# Designing a minibinder for a pyridoxamine 5'-phosphate oxidase family protein

How can a small helical binder cover nonpolar side chains while also satisfying the charges and exposed backbone beside them? That is the problem posed by this site on a pyridoxamine 5'-phosphate oxidase family protein from Coriobacteriales.

Target sequence: MAVNDNTSINGAGTSHRPMRRAEREVTDPTEIHQMLDEMHVVRIASTDADGPFIVPLNFGYEWDTTKGHPTTLPTLWLHSATQGRKVDAWHSNPKVALELDRPIGVTTGNFACAYSLDYESIMAWGTIHEVLDPDKKHHGLTCLMNHMAPGVPVEFKDEVVKRVAVWQVNISRLTTKQRETK

Starting binder, 91 residues: GKLSKEELEEMYEDAMDNFSFLEAFLEALEKKGKKVNGKDVKKLKKAIKDAKKRLKKIYESDSDDLVKASEQVVKDFEKFFAWLRFLANNS

Modelled complex:
Amino acid sequence: MAVNDNTSINGAGTSHRPMRRAEREVTDPTEIHQMLDEMHVVRIASTDADGPFIVPLNFGYEWDTTKGHPTTLPTLWLHSATQGRKVDAWHSNPKVALELDRPIGVTTGNFACAYSLDYESIMAWGTIHEVLDPDKKHHGLTCLMNHMAPGVPVEFKDEVVKRVAVWQVNISRLTTKQRETK
Amino acid sequence: GKLSKEELEEMYEDAMDNFSFLEAFLEALEKKGKKVNGKDVKKLKKAIKDAKKRLKKIYESDSDDLVKASEQVVKDFEKFFAWLRFLANNS
Repeated sequence: MAVNDNTSINGAGTSHRPMRRAEREVTDPTEIHQMLDEMHVVRIASTDADGPFIVPLNFGYEWDTTKGHPTTLPTLWLHSATQGRKVDAWHSNPKVALELDRPIGVTTGNFACAYSLDYESIMAWGTIHEVLDPDKKHHGLTCLMNHMAPGVPVEFKDEVVKRVAVWQVNISRLTTKQRETK
Repeated sequence: GKLSKEELEEMYEDAMDNFSFLEAFLEALEKKGKKVNGKDVKKLKKAIKDAKKRLKKIYESDSDDLVKASEQVVKDFEKFFAWLRFLANNS
């Protein structure tokens, strides 16, 4: 039986208060939209024969709230080279976990170990799939660039679209946290 | 964590694809008109060219700094996307 990887709570300083930082789950779709709009890197955990690995990528997203939110979750769009470890892994095992975060402030305390970064984070789980249809590839790249550079009119040359892999992440579960700022 | 040569190669290829997207955005900004300062466009074009050259040298090198190279690529991309957002929203 694996022992839980709780950060050790009761070492000389670890019963101390940083491990008890108040965290809240965020469930309001408007707040989750705002979090995603401010985040530009997703970290994707994947698995292959050599074990787990993590790849940071820029991302786009779309979220159709007209179809009965909260029963829908965001779709992420990624691009990559057409070959490599992550490409092989995603084709062989599309199950992925996702992490996004950003700092929102710094909290200081009376002890050296009490300094902490206030943050927002999103964890998600789902599957990743290569999109091969050129119109869908164009759509995914447009979502990515609209997220990374909102308000910029984008026209992709066909040769750019042809030479990259485009991936759609279908999220099945998403959780969010916000560490309180005091 | 340290990156393998294969992982660095993938980052290099992804970085070159991202530079292509940045160049496409820059071309679109130039075509769409007068709201974009030509001096700022020239600075961004030079910065992209310098970053591509630097990335190529790091990739082709047998440098012990492969992990640092990968971290610098991510930082350079965030800077270039931030600069592009600035140009688009303040032109």

The binder meets the target with helices 1 and 3. Each step makes one or more substitutions in the baseline, the best design so far, and is compared with it. All structures and binding outcomes here come from prediction, and none has been measured.

## Step 1: D14I

What happens when an aspartate in helix 1 becomes a nonpolar isoleucine?

Result: D14I ranks lower. Binder D14 touches target S80, hydrogen-bonds to the backbone of target A81 and forms a salt bridge with target K86. Isoleucine can supply neither polar interaction, which may be why the variant cannot be placed reliably.

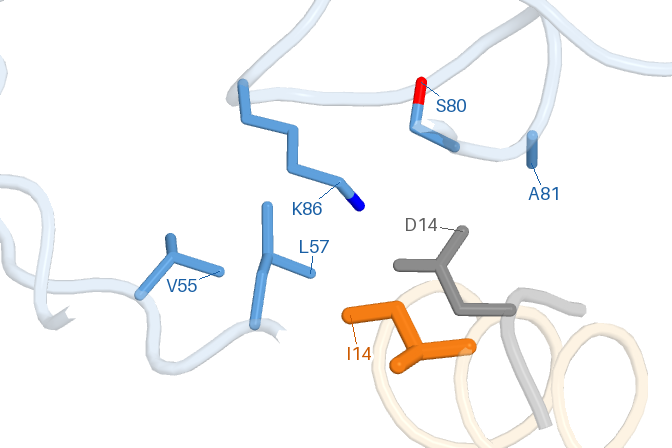
D14I laid onto the baseline pose near target S80, A81 and K86, with the old side chain gray, the new one orange and target residues blue. Each close-up shows one of several predicted models, with close polar atoms joined by dashes; the discussion ignores those that don't recur across predictions.

## Step 2: E13L

How does leucine fare in place of the neighboring glutamate?

Result: E13L is predicted to be tolerated, ranking about level, and the baseline stays. Contact with target A81 becomes marginal, and binder F21 loses touch with target V164. The charge at position 13 appears to matter little.

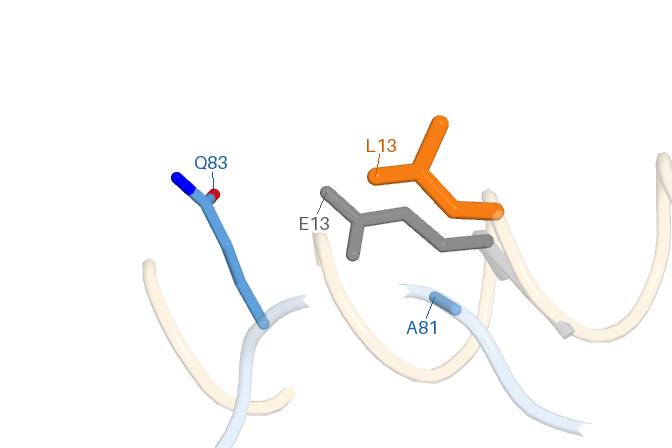
E13L beside target A81 and Q83.

## Step 3: L29I/K32M/A88I

What do three nonpolar replacements, spread over helices 1 and 3, do together?

Result: The combination comes out behind in the prediction. In the baseline, binder K32 rests against target P153 and binder A88 against target V152, while binder L29 has no steady partner. The variant's placement is uncertain, and no single substitution can be blamed.

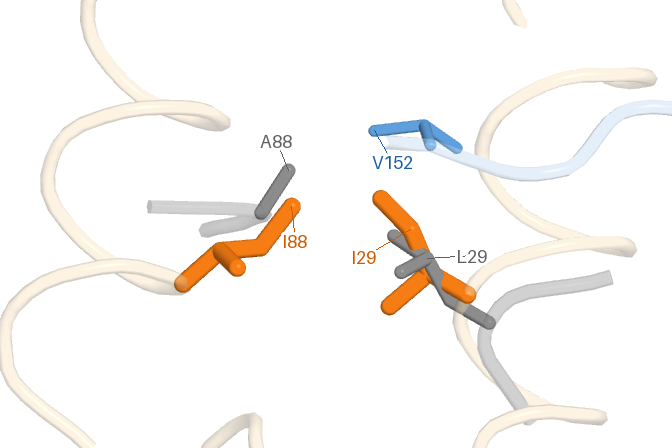
A88I and L29I with target V152.

## Step 4: A24F

What if an alanine in helix 1 gains an aromatic ring?

Result: A24F is predicted to be damaging. The alanine only grazes target E155. A ring may crowd that loop, though the variant yields no dependable pose in which to check.

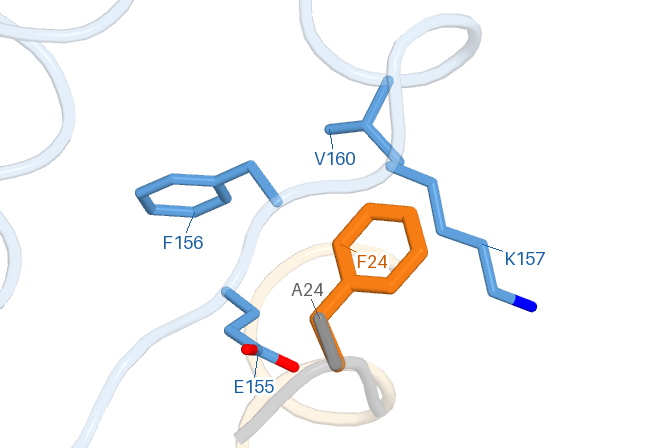
A24F laid onto the baseline pose near target E155, F156, K157 and V160.

## Step 5: F25Q

How does the design respond when the next residue trades its ring for an amide?

Result: F25Q ranks far higher and becomes the baseline. Binder F25 lies against target M145, V152 and V154. Glutamine keeps the M145 contact and hydrogen-bonds to the backbone of target E155, suggesting that a slimmer, polar side chain suits this loop edge. Elsewhere, binder A28 meets target E155, and binder E6 comes near the like-charged target D88.

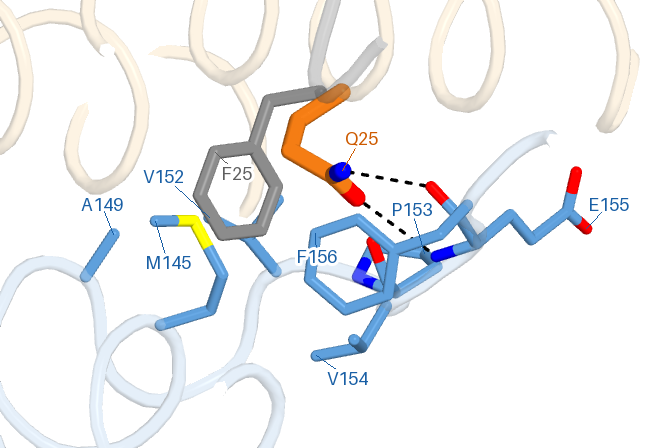
F25Q among target M145, V152, V154 and E155.

## Step 6: E10D

Does it matter if an acid in helix 1 is shortened by one carbon?

Result: E10D ranks lower. Both acids touch target G84 and hydrogen-bond to the backbone of target R85, but aspartate loses the backbone hydrogen bond and salt bridge with target K86. Reach seems to count as well as charge. Farther away, binder Q25 gains contact with target V152, and binder L29 leaves target P153.

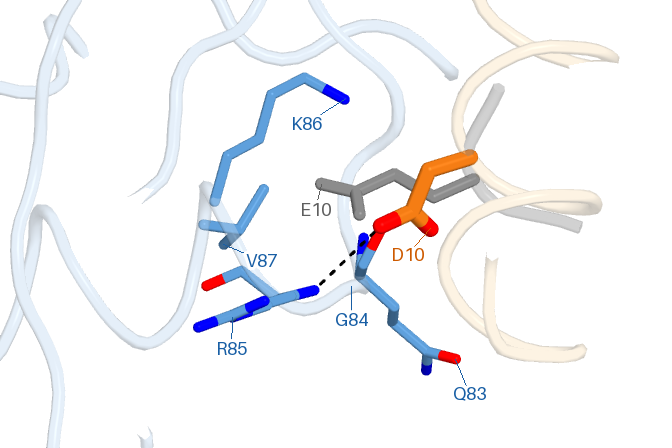
E10D beside target G84, R85 and K86.

## Step 7: F21Q

What follows when another phenylalanine in helix 1 becomes glutamine?

Result: The prediction puts F21Q far behind. Binder F21 nestles among target H79, L141, F156, V160 and V164, and the variant has no trustworthy placement. An amide is probably a poor filler for this largely nonpolar pocket, so the same substitution can have opposite effects one helical turn apart.

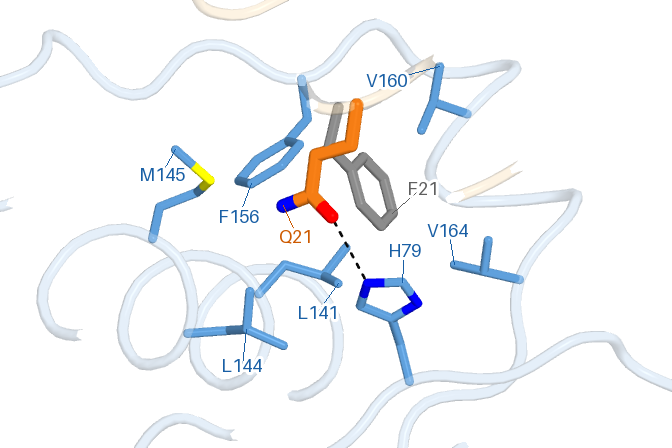
F21Q among target H79, L141, F156, V160 and V164.

## Step 8: E6R/A24R/F77H

How do two arginines in helix 1 and a histidine in helix 3 affect the design?

Result: Together they rank far lower. In the baseline, binder E6 touches target G84 near target D88, while binder A24 and F77 brush target E155 and N58, respectively. Arginine could in principle relieve repulsion from D88, but the variant's pose is unresolved and the effects cannot be separated.

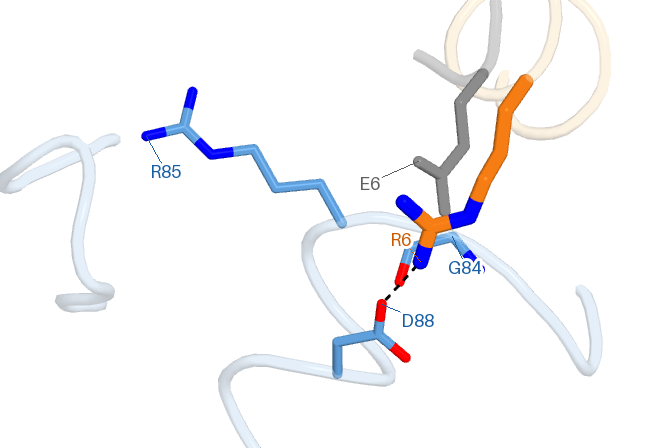
E6R near target G84, R85 and D88.

## Step 9: N18Q

Does it matter if an amide in helix 1 is lengthened by one carbon?

Result: N18Q comes out ahead in the prediction and is carried forward. Glutamine retains the hydrogen bonds to target N58 and H79 and also settles against H79, which may explain the gain. Binder Q25 loses its hydrogen bond to target E155, so that bond appears dispensable.

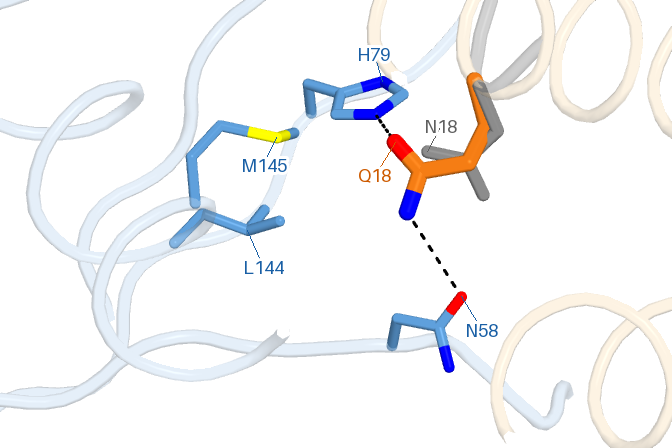
N18Q beside target N58 and H79.

## Step 10: S70W/E78A/L84V

What happens when one side chain in helix 3 grows and two shrink?

Result: This variant ranks higher, and all three substitutions join the baseline. Binder W70 keeps serine's contact with target P56 and adds a hydrogen bond to its backbone. Binder A78 retains target H40 but loses V41, and binder V84 retains target V152 but loses A149. Binder V74 now reaches target N58, while binder R85 gives up its hydrogen bond to the backbone of target M148. Credit belongs to the set, since no substitution is isolated.

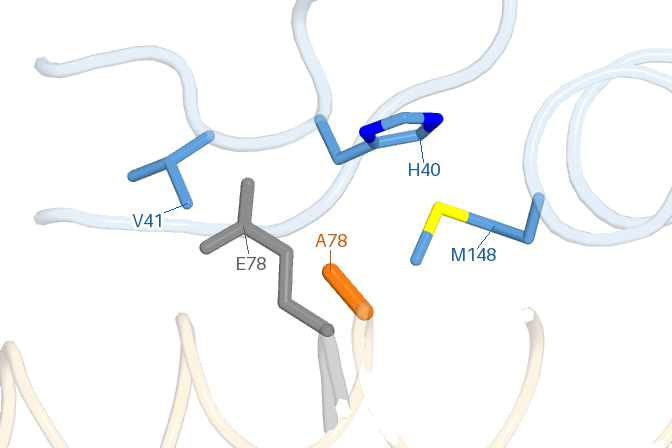
E78A near target H40, V41 and M148.

## Step 11: L29Y

How does tyrosine compare with leucine late in helix 1?

Result: L29Y is predicted to be strongly damaging. Leucine skims target V152 and P153, whereas tyrosine makes no lasting target contact. So small a change in contacts does not explain so large a drop.

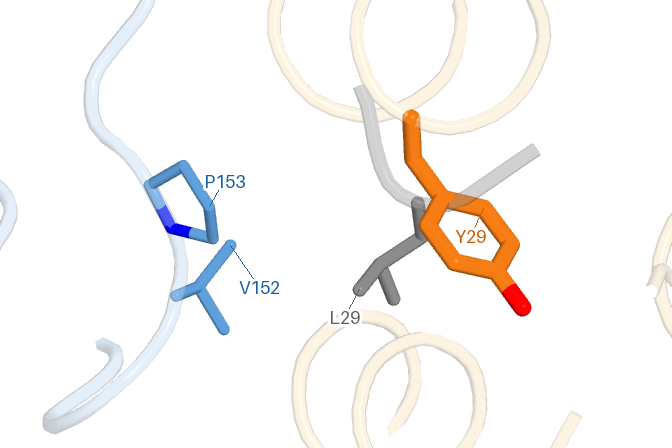
L29Y with target V152 and P153.

## Step 12: R85H

What if the binder's arginine in helix 3 becomes histidine?

Result: R85H ranks far lower. Binder R85 lies along target A149 and P150, and the variant cannot be positioned with confidence. A short, rigid ring may be unable to follow this loop as arginine's flexible chain does.

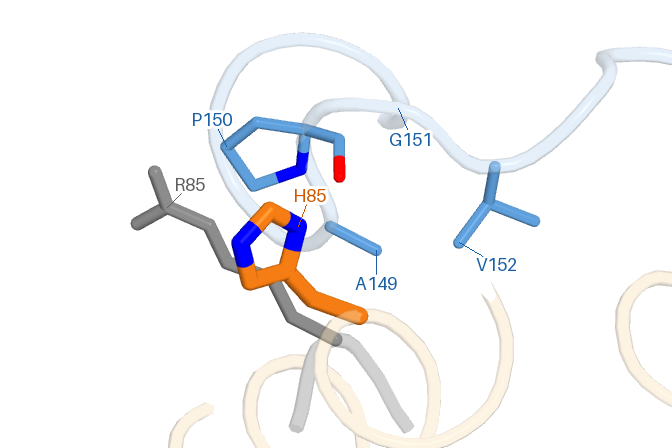
Binder R85H near target A149 and P150.

## Step 13: E10D/A78T/R85H

Do two earlier substitutions behave differently alongside a threonine in helix 3?

Result: The trio comes out far behind in the prediction. It alters the binder residues facing target G84 to K86, H40, and A149 and P150, and no reliable pose emerges. E10D and R85H each rank lower alone, so this step says little about A78T.

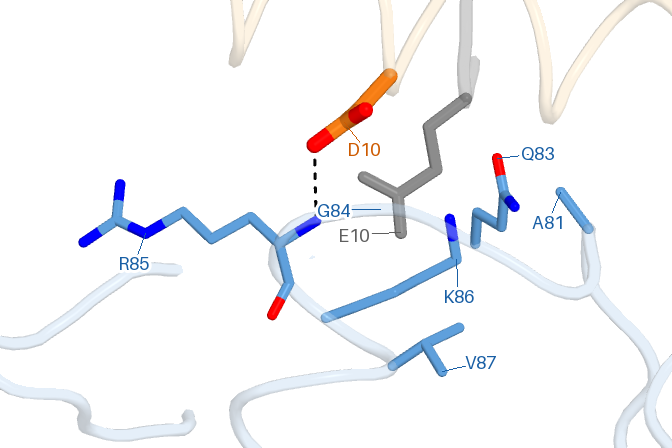
E10D with target G84, R85 and K86.

## Step 14: F81Y

What does adding a hydroxyl to a ring in helix 3 do?

Result: The design ranks far lower with F81Y. Both rings contact target M145, M148 and A149, so the contacts alone give no explanation. One possibility is the cost of moving a hydroxyl out of water into nonpolar surroundings.

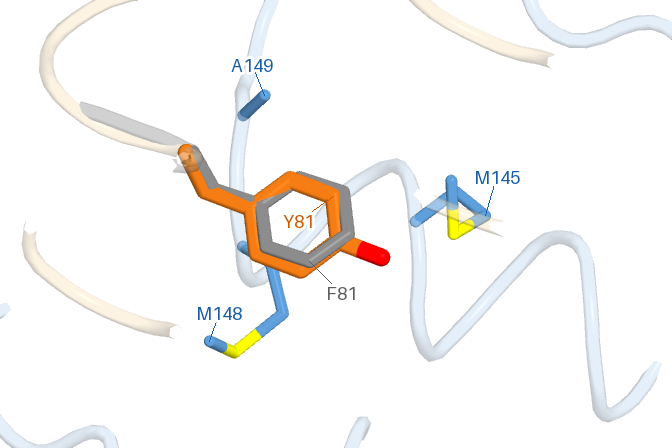
F81Y against target M145, M148 and A149.

## Step 15: A28V

How does a branched valine fare in place of an alanine in helix 1?

Result: A28V is predicted to be very damaging. Alanine lightly touches target P153 and E155, while valine sits more fully against E155. Meanwhile, target R163 loses its salt bridge with binder D17 and its hydrogen bond with binder S20. The added bulk may shift the helix at the expense of these distant interactions.

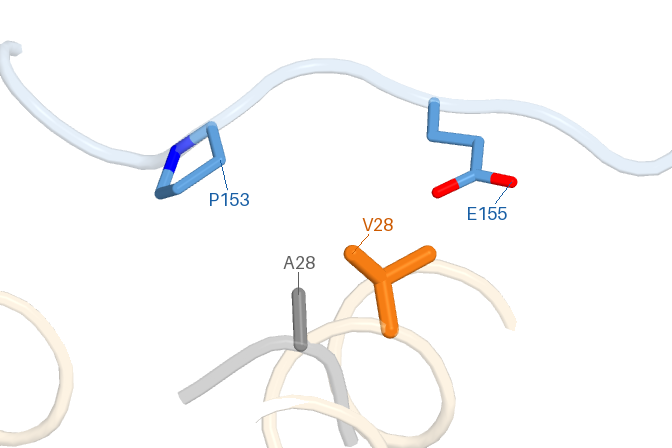
A28V beside target P153 and E155.

## Step 16: A78T

What does threonine at binder position 78 do on its own?

Result: A78T falls far behind in the prediction. Alanine sits against target H40, and with threonine the binding arrangement is uncertain. Size alone is an unlikely cause, because earlier baselines carry the larger glutamate here. Threonine's branching next to the backbone may fit poorly or unsettle the helix.

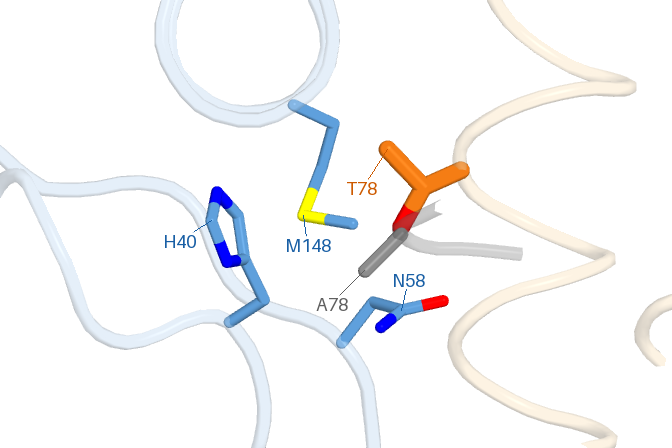
A78T near target H40, N58 and M148.

## The final design and what the target wants

The best design carries N18Q/F25Q/S70W/E78A/L84V. It ranks far higher than the start, and its interface is predicted with confidence.

Final sequence: GKLSKEELEEMYEDAMDQFSFLEAQLEALEKKGKKVNGKDVKKLKKAIKDAKKRLKKIYESDSDDLVKAWEQVVKDFAKFFAWVRFLANNS

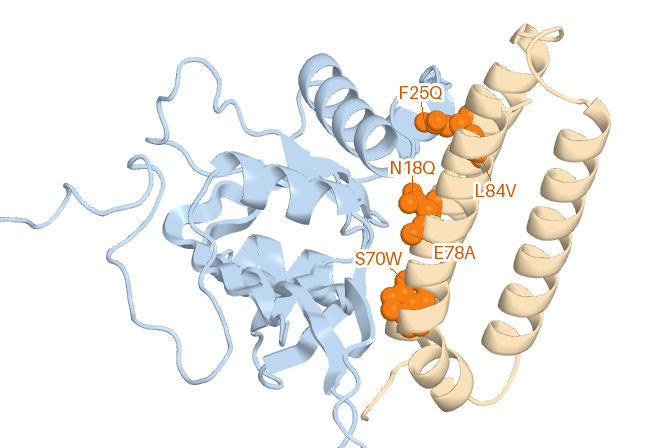
The final complex, with the target pale blue, the binder pale orange and side chains that differ from the start as orange spheres.

On helix 1, the predictions favor acids at binder positions 10 and 14 to engage target K86 and nearby backbone, with glutamate's reach at 10. They favor glutamine at 18 against target N58 and H79, phenylalanine at 21 in the nonpolar pocket, and glutamine at 25 beside target M145 and V152. Binder D17 and S20 are modelled holding target R163, though neither is tested directly.

On helix 3, the predictions favor phenylalanine at binder position 81 against target M145 and M148, and arginine at 85 along target A149 and P150. Binder W70, A78 and V84 are predicted to be advantageous as a group.

The predictions argue against making binder F21 or F81 more polar, shortening E10 or R85, adding bulk at 24, 28 or 29, and placing threonine at 78. Even a position with little target contact may have no room for a larger side chain.